The target is a bacterial 2,3-bisphosphoglycerate-dependent phosphoglycerate mutase: MAKLVLVRHGKSEWNKQNRFTGWVDVDLAPEGIEEAKKAGQKLKEAGFCFDICFSSYLKRAIKTGIIILEELDLLFIDHLKDWRFNERHYGALTGLNKDEVKAEVGEEKFLLYRRSYDVPPPPLSEDDKRHPRFDPHYKNFPVELLPNTESLKDNQIRAMAAFHERVAPLLVEGKDVLITAHGNTIRGMVKELDGISDEDIPKFEIATGIPRVYEFDEALHIKNVYNID

The starting binder is a nanobody (VHH): EVQLVESGGGLVQAGESLRLSCAASGSVDILHHVGWYRQPPGKQREGVAAIFTTDYKAYAESVKGRFAISKANAKNTVYLQMNSLRPEDTAVYYCKVILNGKDYWGQGTQVTVSS

Backbone model:
Amino acid sequence: MAKLVLVRHGKSEWNKQNRFTGWVDVDLAPEGIEEAKKAGQKLKEAGFCFDICFSSYLKRAIKTGIIILEELDLLFIDHLKDWRFNERHYGALTGLNKDEVKAEVGEEKFLLYRRSYDVPPPPLSEDDKRHPRFDPHYKNFPVELLPNTESLKDNQIRAMAAFHERVAPLLVEGKDVLITAHGNTIRGMVKELDGISDEDIPKFEIATGIPRVYEFDEALHIKNVYNID
Amino acid sequence: EVQLVESGGGLVQAGESLRLSCAASGSVDILHHVGWYRQPPGKQREGVAAIFTTDYKAYAESVKGRFAISKANAKNTVYLQMNSLRPEDTAVYYCKVILNGKDYWGQGTQVTVSS
């Protein structure tokens, strides 16, 4: 039996400012650091020990992983980064204040952009300086792979590709895996793992710093799912 | 309510093949994350194979190379092709789906492999 643990990064500075963050590499707020420590402490108290950790390319998720591993005395394990675990790209909404966008587009369209499965925000133009093509994180990427916006479905597709390529084989081998990532990324993964419909996924919430545990057998059947709260 | 119906079980000789099917008895799409389980006589139910919406497939070591899971999206049906059957494969076979975090099980189909 193998355990997969998903943790949404602790509160970021732009979470505090109520801004769409996406692929912008915003750091953890002090409160987010404390949430990550508490998540590590809860995992330690529950007796978790990981063989490997994955994070996105974004520092808020990476640092949450590092903090959890420090609490578990597991800094020595491999900690792999995969861009496919990045947060959903918010396109033209990137960096904007959520209250201001809601006021401008109305509550219905705002919720559609924020929570729906298959509706992306308006895209960035390729010359918009917020486009990932201008970000050193992705300098070696073919520009065709870089999003100018994403729906939750687009985010899920890349996150599940990373999961199946890199994580699932480890779970089949009986290895315990930690993934630190983002709200929409985890919602997309949970949608697949828990069989949540397109109609129900908008209502599903992922809290920062609350570990979600999946227990798998060697055939990747899910035997148990729970949060550590 | 979701009802799952397994079919295709029966009595076969060692070395023969069977194909099991699992279909939903409603309009609910079951092809998100689907697995086959089996319960051998007097033993606990054990996982056999799973398939994800992406067609990623996983197998228990005891059946790897002999069993193949597949799906037909148009028919909302999952299959288990069981080749080179052995007496120890004798069990009631169940399909399971997870819908909104809840497990749904079929009634089961008996597979008996004689030596």

Residues are numbered sequentially along each chain, not by an antibody scheme. The site combines a helical surface of the target (His164, Ala168, Glu192, Asp194), an acidic loop from Gly195 to Asp200, and a second loop from Glu218 to Ile222. The binder meets it with all three of its CDR loops and part of its framework. All structures and outcomes described here come from computation rather than experiment.

## Variant 1: position 57

Mutating Lys57 to Ser in CDR2 is predicted to boost binding. Neither side chain holds a lasting contact with the target, but binder His33 and Ala50 now rest against target His221. The benefit is therefore probably indirect, perhaps a small shift in how the binder sits. This variant becomes the running best.

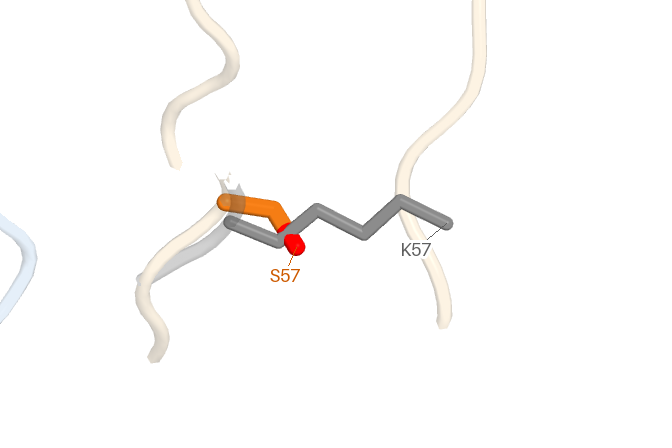
Lys57 to Ser, with the old side chain gray and the new one orange; target residues, blue in these close-ups, are too distant to appear here. Each close-up shows one of several predicted models, with close polar atoms joined by dashes; only those that persist from model to model count as bonds in the text.

## Variant 2: position 56

With Tyr56 to Leu in CDR2, computed binding goes down sharply. The tyrosine lies across target His164, Ala168 and Leu220, whereas leucine reaches only His164. Binder Ala60 also loses contact with target Glu218. Spanning this patch seems to take a broad ring, so Tyr56 stays.

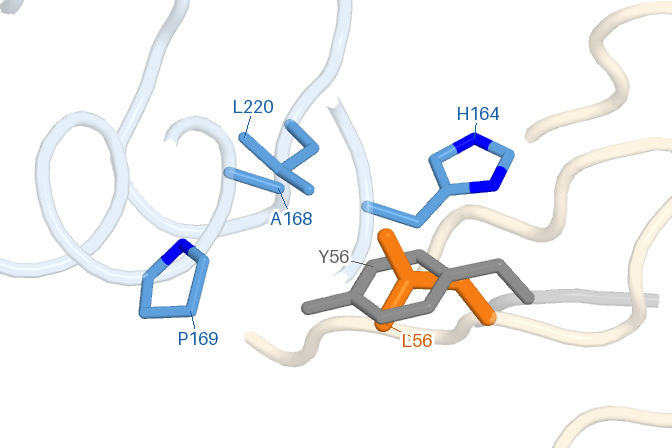
Tyr56 to Leu, with target His164, Ala168, Pro169 and Leu220.

## Variant 3: positions 54, 56, 98 and 101

Combining Thr54 to Tyr and Tyr56 to Asn in CDR2 with Ile98 to Asn and Gly101 to Lys in CDR3 gives a variant that is far inferior by the score. In the running best, Thr54 hydrogen-bonds to target His164 and Tyr56 covers the surrounding patch. Ile98 lies against target Asp194 and Ile222, and Gly101 forms a backbone hydrogen bond with Asp194. The variant cannot be placed reliably on the target, and no single mutation can be blamed. All four are dropped.

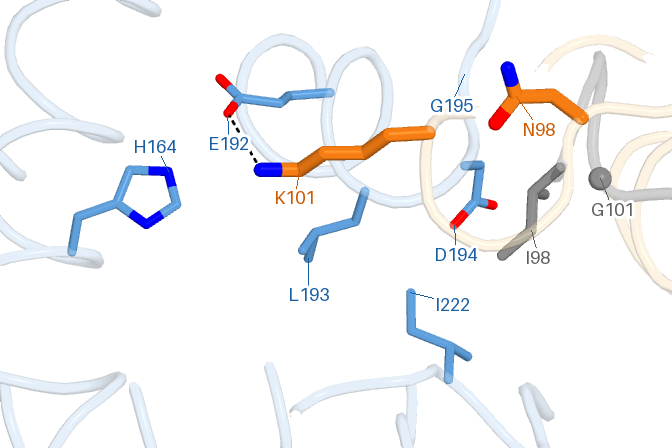
Ile98 to Asn and Gly101 to Lys, with target residues including Asp194, Gly195 and Ile222.

## Variant 4: position 59

Tyr59 to Arg in CDR2 is predicted to be neutral. Both residues merely graze target Glu218 and Ala219, and the arginine forms no salt bridge with the glutamate. A nearby opposite charge apparently does not suffice, and Tyr59 is retained.

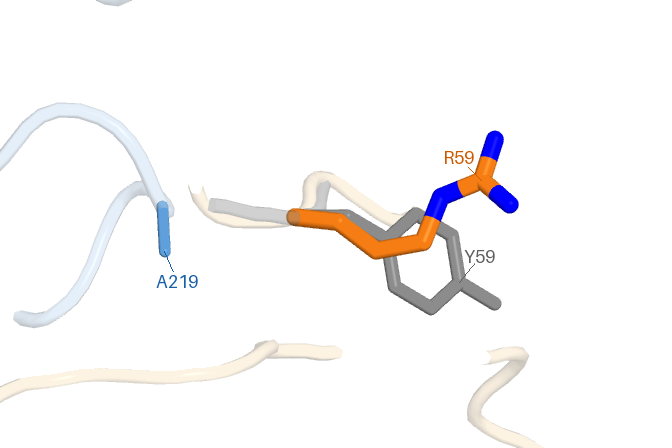
Tyr59 to Arg, beside target Ala219.

## Variant 5: position 52

Changing Phe52 to Asn in CDR2 is predicted to diminish binding greatly. The phenyl ring nestles among target Phe163, His164, Glu192 and Leu220; with asparagine, no dependable arrangement of the complex emerges. A small polar amide probably cannot replace so much nonpolar surface. The running best keeps Phe52.

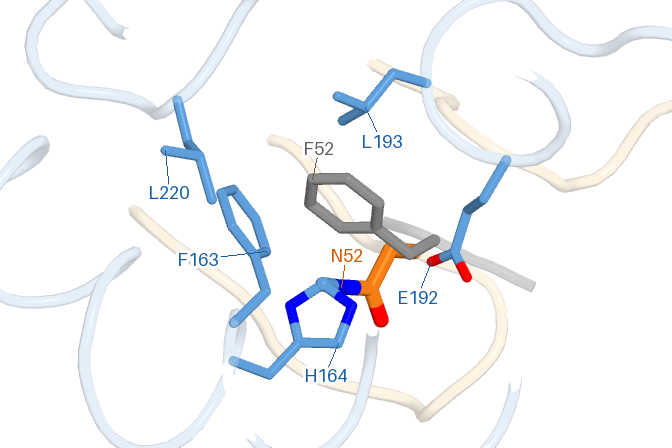
Phe52 to Asn, among target Phe163, His164, Glu192, Leu193 and Leu220.

## Variant 6: position 98

Ile98 to Pro in CDR3 comes out far behind in the prediction. Proline keeps the contact with target Asp194 but gives up Ile222, and binder His33 no longer leans on target His221. Proline also restricts the backbone and lacks an amide hydrogen, which may distort CDR3. The mutation is discarded.

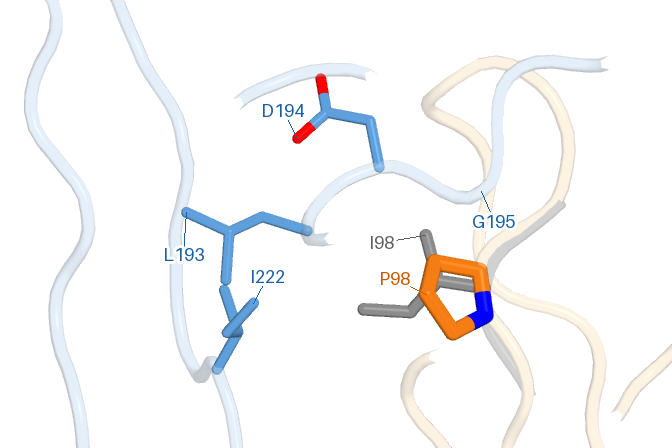
Ile98 to Pro, with target Leu193, Asp194, Gly195 and Ile222.

## Variant 7: position 58

Ala58 to Gly in CDR2 comes out ahead in the prediction. Alanine sits against target Ala219 and Leu220, which glycine only brushes, and the contact between binder Ala60 and target Glu218 disappears. These losses do not explain the gain, although added backbone freedom might. Gly58 joins the running best.

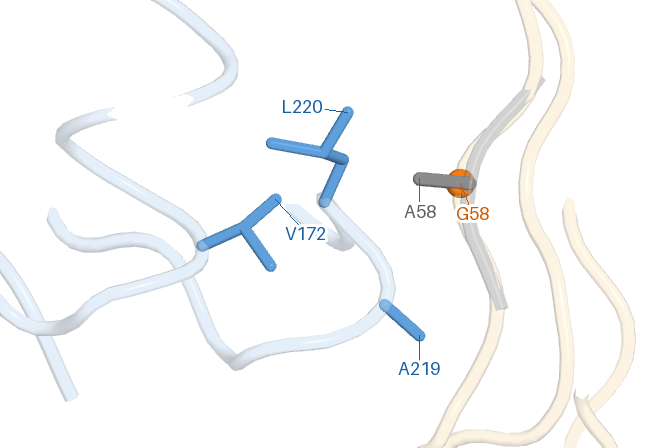
Ala58 to Gly, with target Val172, Ala219 and Leu220.

## Variant 8: position 30

On mutation of Ile30 to Arg in CDR1, computed binding goes up. Isoleucine has no consistent partner, while arginine forms a salt bridge with target Asp198, which seems to outweigh repulsion from nearby target Lys191. Target Ser197 also gains a contact with binder Asp29 and a hydrogen bond from its backbone to binder Asn100, though binder Thr53 fits less closely against target Glu192. Arg30 is carried forward.

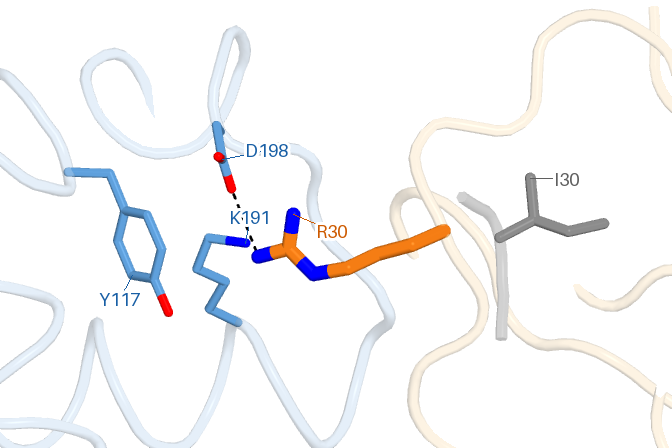
Ile30 to Arg, with target Tyr117, Lys191 and Asp198.

## Variant 9: positions 34, 53, 98 and 99

Together, Val34 to Ala in CDR1, Thr53 to Ser in CDR2, and Ile98 to Arg and Leu99 to Asn in CDR3 are predicted to be beneficial. Arg98 gives up isoleucine's contact with target Ile222 but stays against Asp194 and adds a salt bridge to it. Ser53 preserves the hydrogen bonds to target Glu192, position 34 stays off the interface, and position 99 still only skims target Asp194 and Gly195. The salt bridge is a plausible contributor, but its effect is not isolated. All four enter the running best.

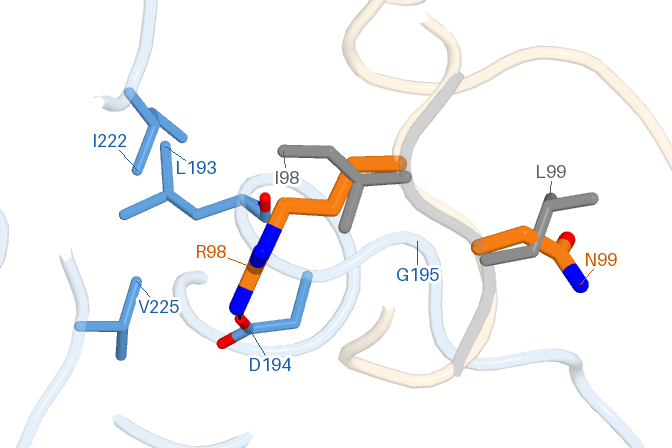
Ile98 to Arg and Leu99 to Asn, with target residues including Asp194, Gly195 and Ile222.

## Variant 10: positions 53, 59, 98 and 100

A variant with Ser53 to Arg and Tyr59 to Trp in CDR2, plus Arg98 to Ile and Asn100 to Thr in CDR3, is inferior by the score. Arg53 trades a hydrogen bond with target Glu192 for a salt bridge, and Trp59 remains peripheral. Ile98 regains target Ile222 but forfeits the salt bridge to Asp194. Thr100 keeps the backbone pairing with target Asp194 and Gly195 but loses asparagine's hydrogen bonds to Ser197 and Asp200. The CDR3 losses may dominate, though the effects cannot be separated. None of the mutations is kept.

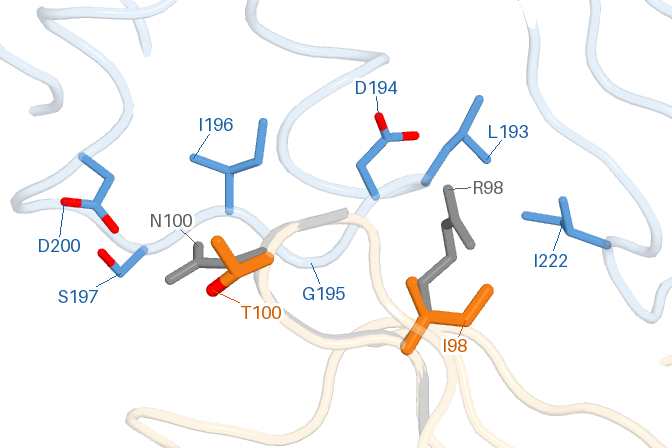
Asn100 to Thr and Arg98 to Ile, with target residues including Asp194, Ser197, Asp200 and Ile222.

## Variant 11: position 57

Ser57 to Thr in CDR2 leaves computed binding essentially unchanged. Either residue makes only glancing contact with target Leu220, so the extra methyl group appears to add nothing. Ser57 remains.

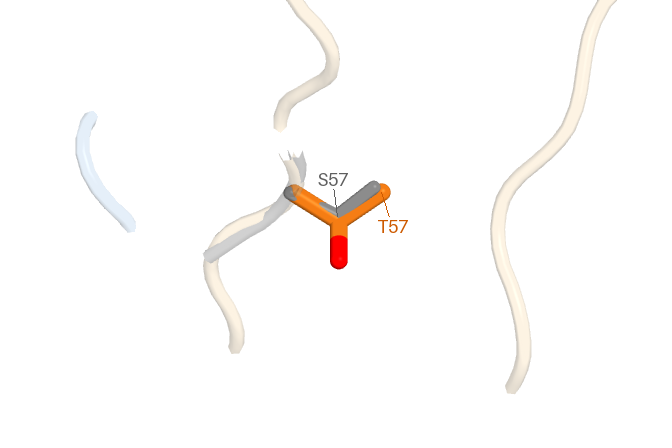
Ser57 to Thr, with no target residue near enough to draw.

## Variant 12: position 57

Ser57 to Asp is predicted to be neutral. The faint contact with target Leu220 persists, and the running best is unchanged. Since serine, threonine and aspartate perform alike, the earlier gain here may reflect removal of the long, positive lysine.

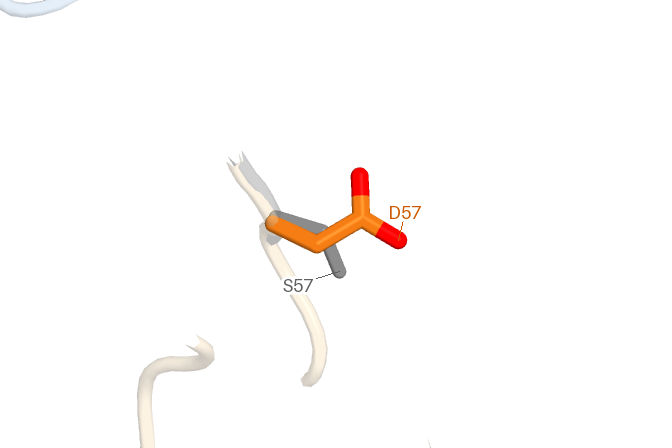
Ser57 to Asp, with no target residue in range.

## Variant 13: position 96

Lys96 to Gln in CDR3 comes out about level in the prediction. Lysine's hydrogen bond to the backbone of target Ile222 gives way to a marginal contact with His221. That bond seems to contribute little, perhaps because it only replaces bonds to water. Lys96 stays.

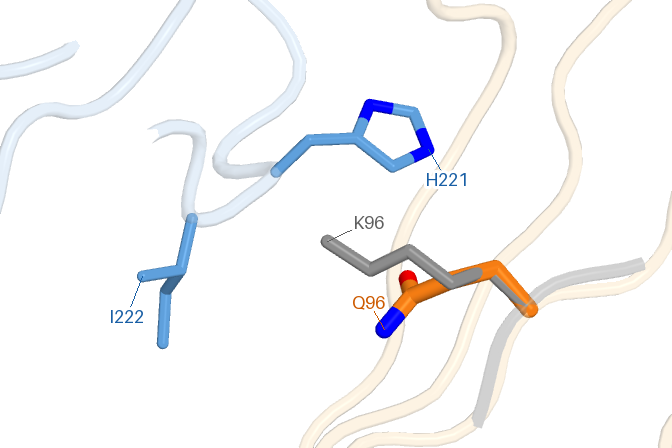
Lys96 to Gln, with target His221 and Ile222.

## Variant 14: position 52

Phe52 to Leu in CDR2 is predicted to be deleterious. Leucine retains target Phe163 and Leu220 and picks up Phe216, but loses His164, Glu192 and Leu193. Nearby hydrogen bonds rearrange: binder Ser53 moves from target Glu192 to His164, binder His33 moves from the backbone of target Leu220 to that of Ile222, and binder His32 takes up target Glu192. The penalty is milder than with asparagine, suggesting that nonpolar character helps but the ring fits best. Phe52 is retained.

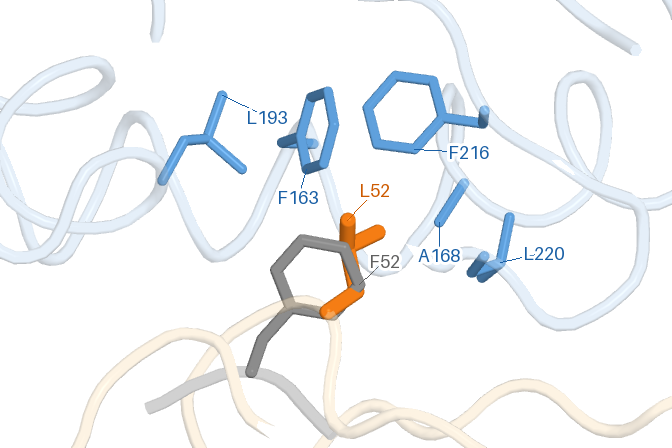
Phe52 to Leu, with the old binder overlaid on the new pose beside target Phe163, Ala168, Leu193, Phe216 and Leu220.

## The resulting design

The overall best is variant 9: EVQLVESGGGLVQAGESLRLSCAASGSVDRLHHAGWYRQPPGKQREGVAAIFSTDYSGYAESVKGRFAISKANAKNTVYLQMNSLRPEDTAVYYCKVRNNGKDYWGQGTQVTVSS

It carries Ile30 to Arg, Val34 to Ala, Thr53 to Ser, Lys57 to Ser, Ala58 to Gly, Ile98 to Arg and Leu99 to Asn. Its predicted binding is far superior to that of the starting design, and its interface is modelled with confidence.

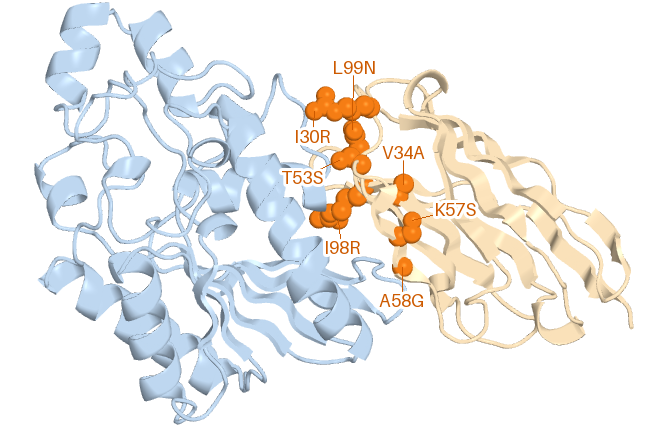
The whole final complex, with the target pale blue, the binder pale orange and side chains that differ from the start as orange spheres.

The predictions favor an aromatic core in CDR2, with Phe52 and Tyr56 bridging target His164 and Leu220. Small hydroxyl side chains at binder positions 53 and 54 supply hydrogen bonds to target Glu192 and His164. Binder His33, Trp36, Tyr37 and Ala49 hold the target loop around His221, though no variant tests them.

Toward the target's acidic edge, the favored design places Arg30 against Asp198, Arg98 against Asp194, and Asn100 against Ser197 and Asp200. Of these, only Arg30 is tested alone. The predictions also prefer glycine at binder position 58 and a short polar residue at 57, while tolerating arginine at 59 and glutamine at 96. They argue against lysine at 57, proline at 98, and smaller, nonaromatic side chains at 52 or 56.